# Swapping side chains in a nanobody against a pigeon pea protein

The target is a pectinesterase inhibitor domain-containing protein from pigeon pea, Cajanus cajan. The binder, a 116-residue nanobody, faces a helical surface that mixes nonpolar and charged side chains.

Target sequence: MKCVLSSKNSTKADGVGIATIIVDCIKDKANILALNTTNLASTTHGKLKPFYQTCAKDYDYIAKKELILTKKALHKHEYDNAESCMVKALTIHVACRAPVEYYCDEVPSGVIDDMNTYEELCEAASTVITKL

Starting nanobody: QVQLQESGGGLVQAGGSLRLSCVASGRLGIKKFTVWFRQAPGKERKFVAAIRRRNTEYAESVKGRFTISRDNAKNTVHLQMNSLKPEDTAVYYCHSGKWKGTEGYWGKGTQVTVSS

A model of the two together, with the target as the first chain:
Amino acid sequence: MKCVLSSKNSTKADGVGIATIIVDCIKDKANILALNTTNLASTTHGKLKPFYQTCAKDYDYIAKKELILTKKALHKHEYDNAESCMVKALTIHVACRAPVEYYCDEVPSGVIDDMNTYEELCEAASTVITKL
Amino acid sequence: QVQLQESGGGLVQAGGSLRLSCVASGRLGIKKFTVWFRQAPGKERKFVAAIRRRNTEYAESVKGRFTISRDNAKNTVHLQMNSLKPEDTAVYYCHSGKWKGTEGYWGKGTQVTVSS
């Protein structure tokens, strides 16, 4: 988890601070995924094009809406609400990630790697939040 | 190995109800995160409902009509489907993941047909 380890505040953070750092890392990954699926949508034809278009919209929504709500809830000490927002961010991602198997090897491995990292970060954030 | 089996599909008239079950072989088969998808003929698989621990999420088209739940003792996830409409006609699949993308498991699907 290089993003988490590179945070300047990671060694001094409390539980809310640790959760916030992880959520920021998830947001960075969601922005990367939104950008890369947008680029793929512009250069791809056939059934993969609408798939990439949908995923780009979903990852952008995650970054700009659900993860912002998660951080807001964390800072208000509304931890059940924060967990709910985090689960929604994960569910939207799975709606994109799970169908990848229908496209066999056509989705670039770098995108799949970013999707897997996103998922790992979401699980880490959820684990921290549920202990608050 | 983990195997998922969906059941409870069938033919029902509009307005009716069905209860789908997703059963995993072995205690570790139903994971913390289980998702129902559905696939109408010629369409892509679409998200229906998800459950993780105590949190549930629904597609807007089924919200208020469908309820997802988990029975850990029976290693089973259920989808209660009420007020069924012809547009709910599809093969329903459960997916339960090990958290790393391609390591998820799909069931074989169960057909739901809603006649008008």

All structures and binding effects here are computed, not measured. Residues are numbered sequentially along each chain, without an antibody numbering scheme. Each mutant is made from and compared with the template, the best design so far, which changes only where stated. Every swap is in the binder.

## R52N

Q: After R52N, does the binder hold the target more or less tightly?

A: Less tightly, the prediction suggests. In CDR2, R52 forms salt bridges with target E83 and E123, lies against V87 and hydrogen-bonds to S126. The mutant cannot be placed reliably, perhaps because asparagine lacks the charge and reach these acids need.

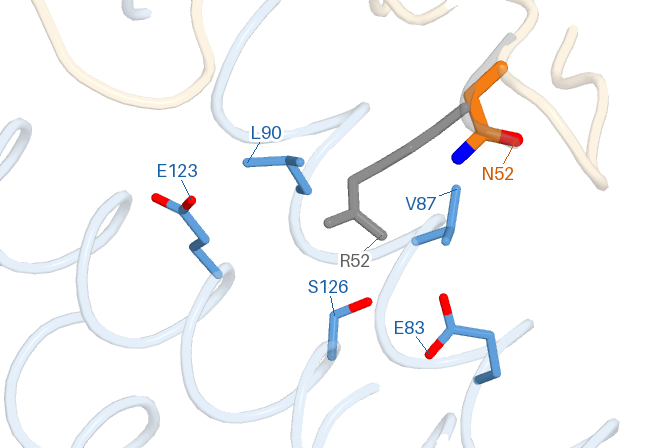
R52N near target E83, E123 and S126, with the old side chain gray, the new one orange and target residues blue. These views use one predicted model apiece and draw its polar contacts as dashes; the text follows the consensus of the predictions, so the two can differ.

## F33R

Q: Following F33R, how does binding compare with the template's?

A: It is predicted to be far worse. F33, in CDR1, rests on target L90, T91 and V94. The mutant's position is uncertain, but a charge is probably costly on this largely nonpolar patch.

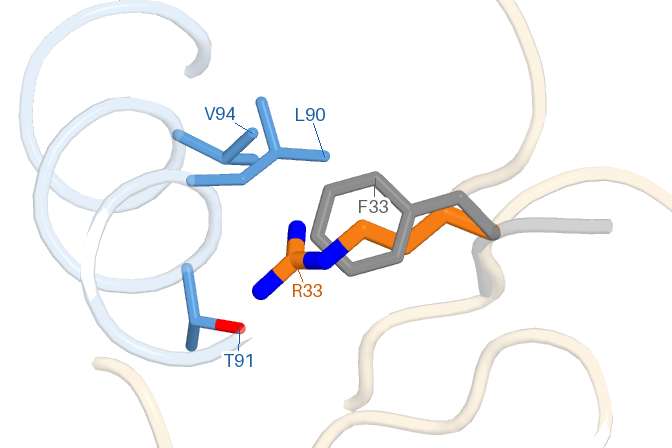
F33R, laid onto the earlier pose, with target L90, T91 and V94.

## G101V

Q: Is the G101V mutant a stronger binder than the template?

A: No, it is modelled as equivalent. CDR3's G101 only grazes the target, whereas valine meets target V94, R97 and A98, and binder K100 reaches E119. Binder H95 loses its contact with A98 and W106 its hydrogen bond to E101, which may cancel the gains.

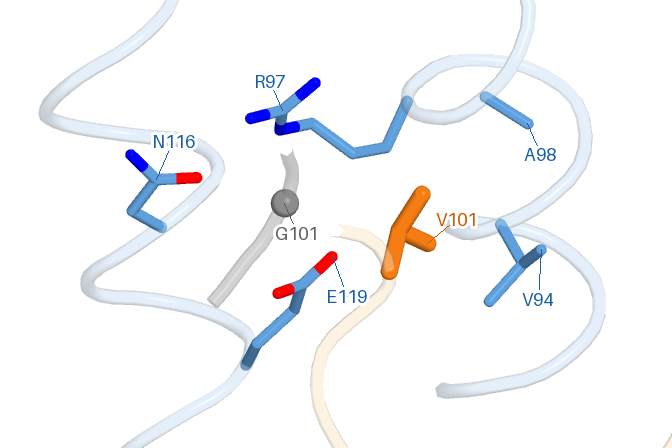
G101V with target V94, R97 and A98.

## K100H

Q: What would you anticipate from K100H?

A: Essentially no change in predicted binding. In CDR3, histidine settles against target E120, which lysine only brushes, while binder E57 loses touch with T91.

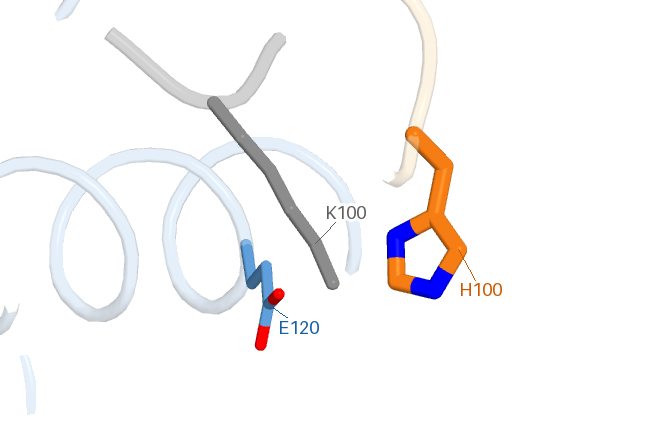
K100H with target E120, the old binder laid onto the new pose.

## V35K + R53P

Q: Would V35K + R53P change binding?

A: Yes, it is predicted to be much weaker, with no dependable pose. CDR1's V35 sits at the edge of target V94, an awkward neighbor for lysine. CDR2's R53 pairs with target E83 and hydrogen-bonds to S126 and T130, which proline's side chain cannot do. Either swap could be responsible.

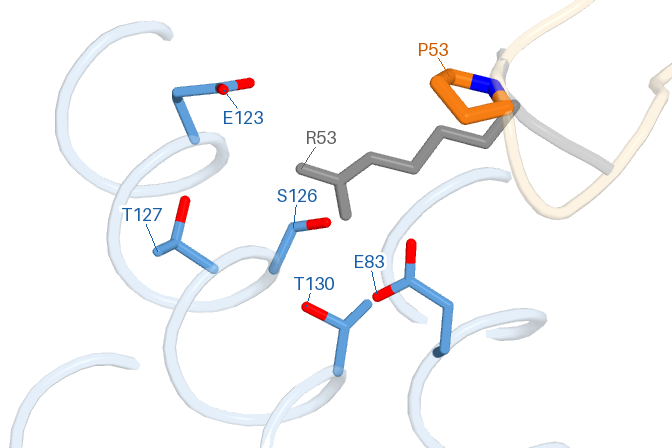
R53P, laid onto the earlier pose, with target E83, S126 and T130.

## R52D + T102W

Q: After R52D + T102W, is the grip tighter or looser?

A: Far looser, by computation, and the pose is unresolved. Aspartate likely repels target E83 and E123, while tryptophan may crowd CDR3 where T102 skims target R97. R52N makes position 52 a suspect, but these swaps are not separated.

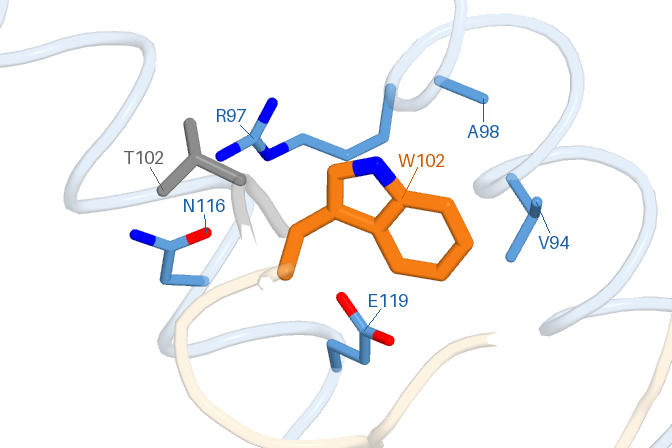
T102W, laid onto the earlier pose, with target R97, N116 and E119.

## N55S

Q: Following N55S, how does the binder compare with the template?

A: It is expected to bind comparably. Both small polar side chains touch target V87 from CDR2, so asparagine's amide seems dispensable.

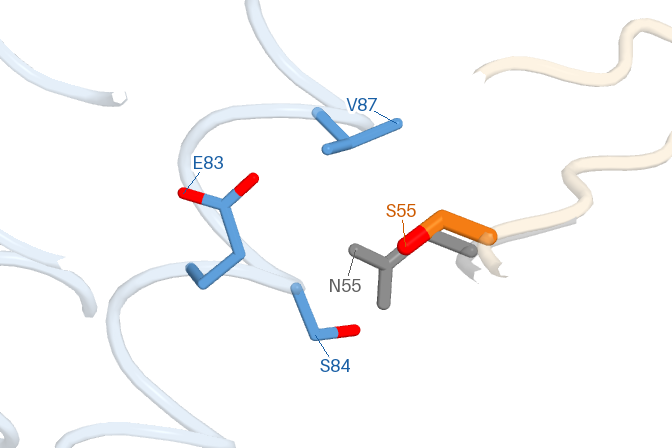
N55S with target E83, S84 and V87.

## T102I

Q: Is the T102I mutant stronger than the template?

A: No, it is predicted to be equivalent. Isoleucine's backbone hydrogen-bonds to target R97 and binder F37 gains contact with V94, but binder E57 leaves T91.

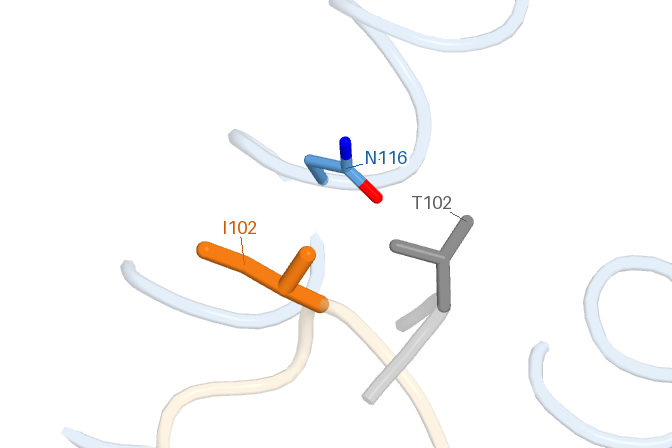
T102I with target N116, the old binder laid onto the new pose.

## V35I

Q: If you tried V35I, what would you expect?

A: Essentially no computed change in binding. The longer side chain sits more fully against target V94, apparently adding too little to matter.

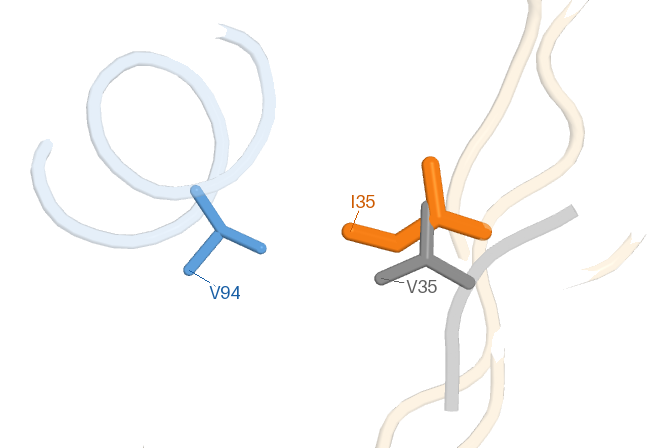
V35I with target V94.

## K32L

Q: Would K32L make the binder bind any differently?

A: No, not appreciably in the model. Neither lysine nor leucine keeps a lasting contact with the target from this CDR1 position.

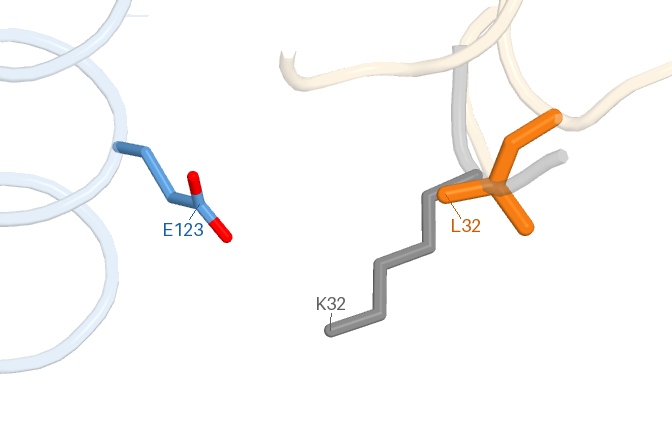
K32L with target E123.

## E57Y

Q: After E57Y, does the binder hold on more or less tightly?

A: Less tightly, the calculation suggests, and its placement becomes doubtful. CDR2's E57 lies along target K88 and T91. Tyrosine is bulkier and removes a negative charge that may complement K88.

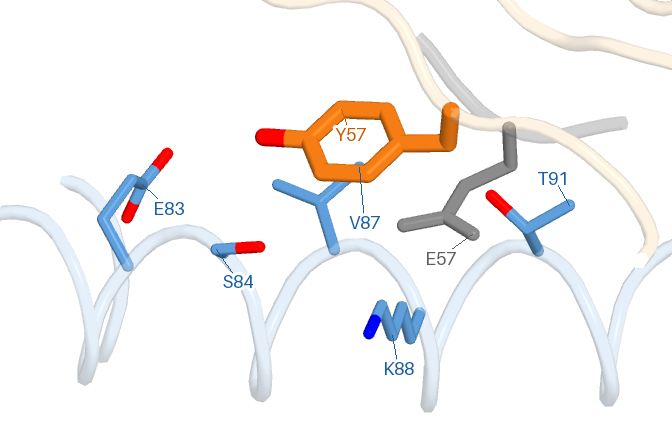
E57Y with target V87, K88 and T91.

## G97L

Q: Following G97L, how does binding compare with the template's?

A: It is predicted to be better. Glycine makes no steady contact from CDR3, but leucine reaches target L90, V94 and E119, plausibly covering more of the nonpolar patch beside binder F33. Binder F37 also meets V94, and K32 gains a salt bridge with E123. This mutant becomes the template.

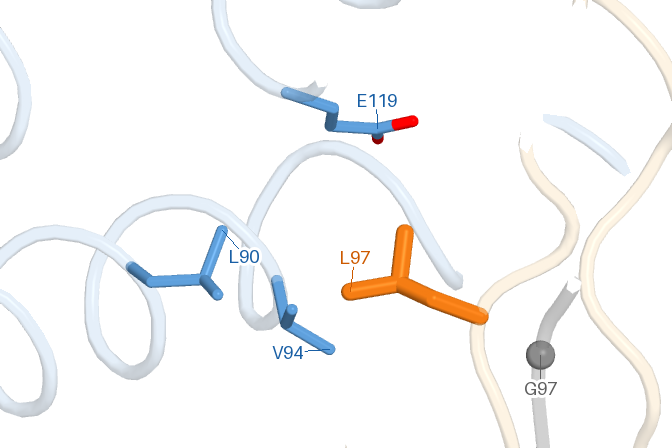
G97L with target L90, V94 and E119.

## N55H

Q: Is the N55H mutant a stronger binder than the template?

A: Yes, it is modelled as far stronger. Asparagine touches target E83 and V87. Histidine keeps these, extends to S84 and D80, and hydrogen-bonds to D80. Its larger polar ring probably spans a gap that asparagine and serine cannot. Binder R53 also draws against E83, although R52 loses its hydrogen bond to S126 and F37 its contact with A95. N55H joins the template.

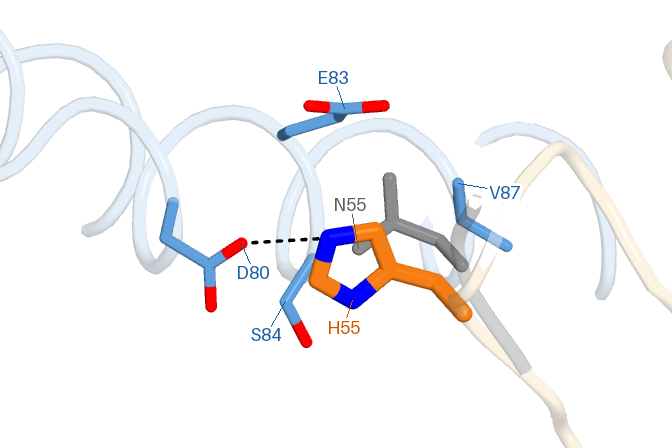
N55H with target D80, E83, S84 and V87.

## W99P + T102V

Q: What would you anticipate from W99P + T102V?

A: An improvement in predicted binding. Proline gives up W99's contact with target E120, while V102 lies against E101 and makes a backbone hydrogen bond to R97. Binder G104's backbone bonds to target E101, and a close approach of like charges between binder E103 and target E101 disappears. CDR3 seems to sit better, though neither swap alone can take the credit. Both enter the template.

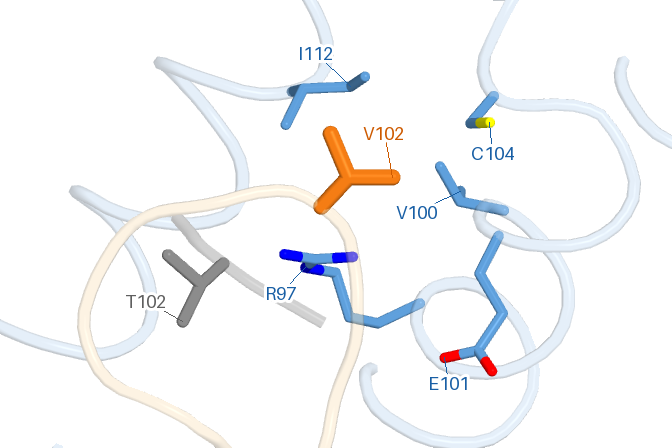
T102V with target R97, V100 and E101, the old binder laid onto the new pose.

## V102S

Q: Would V102S leave binding any different?

A: Yes, it is computed to be weaker. Serine loses valine's contacts and only skirts target R97 and N116. Binder G101 loses its backbone bond to R97, V35 leaves V94, and binder E103 again nears the like charge of target E101. Valine may help seat this loop, though nonpolar bulk alone seems insufficient, since isoleucine brought no gain earlier.

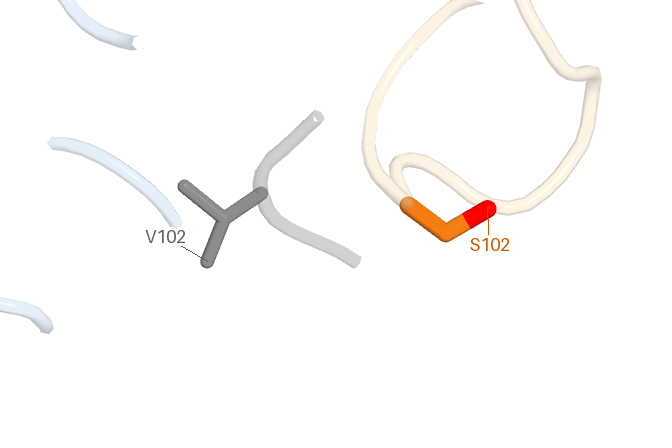
V102S, the old binder laid onto the new pose, with no target residue close enough to draw.

## G101Q

Q: After G101Q, is binding tighter or looser?

A: Apparently neither, as the prediction is about unchanged. The backbone hydrogen bond to target R97 survives, while that to N116 goes. As with valine earlier, a side chain here is tolerated without benefit.

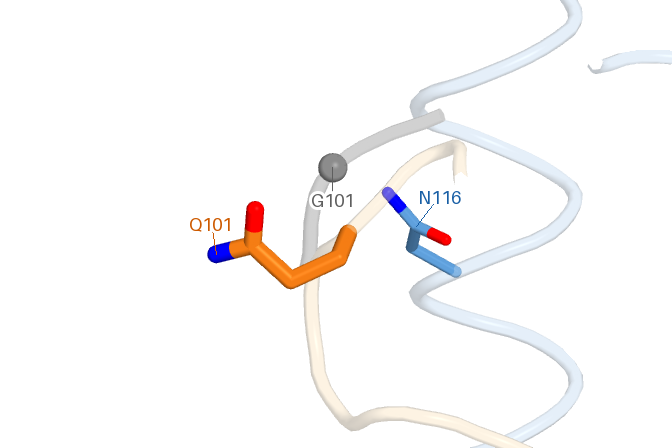
G101Q with target N116.

## G29E + E57Y

Q: Following G29E + E57Y, how does the binder compare with the template?

A: It is predicted to bind far worse. Position 29, in CDR1, stays clear of the target. Tyrosine hydrogen-bonds to target S84 and touches V87 and K88, but gives up T91. Binder G101 loses its bond to R97, while F37, R52 and H95 regain contacts. These shifts do not clearly explain so large a drop. E57Y also fared worse alone, but G29E's share is unknown.

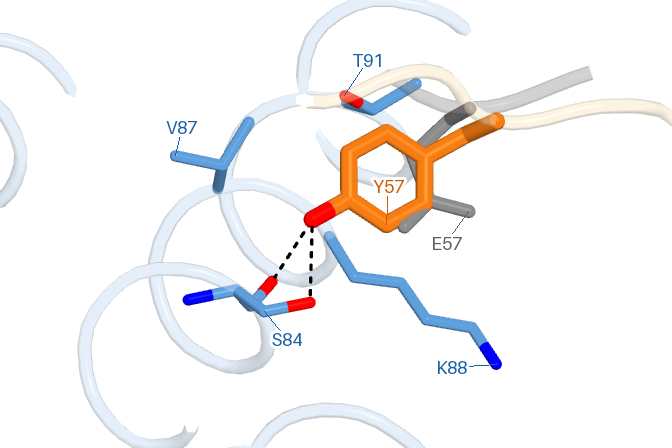
E57Y with target S84, V87, K88 and T91.

## What this target wants from a binder

The best design carries N55H + G97L + W99P + T102V. It is predicted to bind far better than the starting nanobody, with a confidently modelled interface.

Final nanobody: QVQLQESGGGLVQAGGSLRLSCVASGRLGIKKFTVWFRQAPGKERKFVAAIRRRHTEYAESVKGRFTISRDNAKNTVHLQMNSLKPEDTAVYYCHSLKPKGVEGYWGKGTQVTVSS

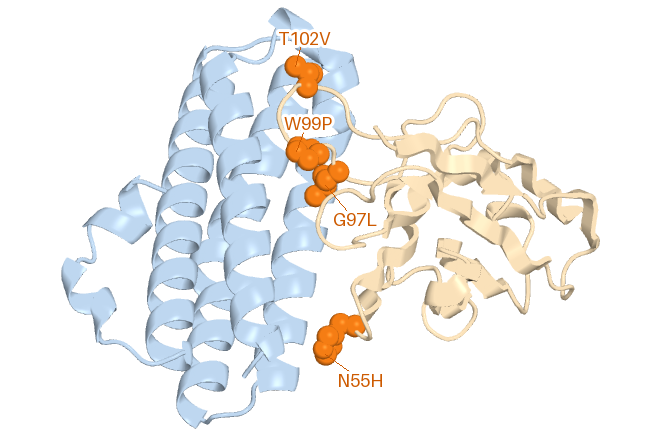
The final complex, with the target pale blue, the binder pale orange and side chains that differ from the start as orange spheres.

The predictions favor positive charges and hydrogen-bond donors facing target D80 and E83. Binder R52 and R53 pair with E83, R54 pairs with D80, and H55 reaches across both. Beside them, binder E57 is favored over tyrosine against target K88 and T91.

Around target L90, T91, V94 and A98, they favor nonpolar cover from binder F33 and L97, supported by V35 and the framework's F37, F47 and W106. At target R97 and E101, they favor a CDR3 that offers backbone hydrogen bonds, with V102 alongside P99.

The models argue against removing the charge at binder position 52, adding one at 33, or shrinking V102 to serine. The pairs V35K + R53P, R52D + T102W and G29E + E57Y are also best avoided. Positions 32, 100 and 101 tolerate the swaps tried, and extra contact alone does not guarantee stronger predicted binding.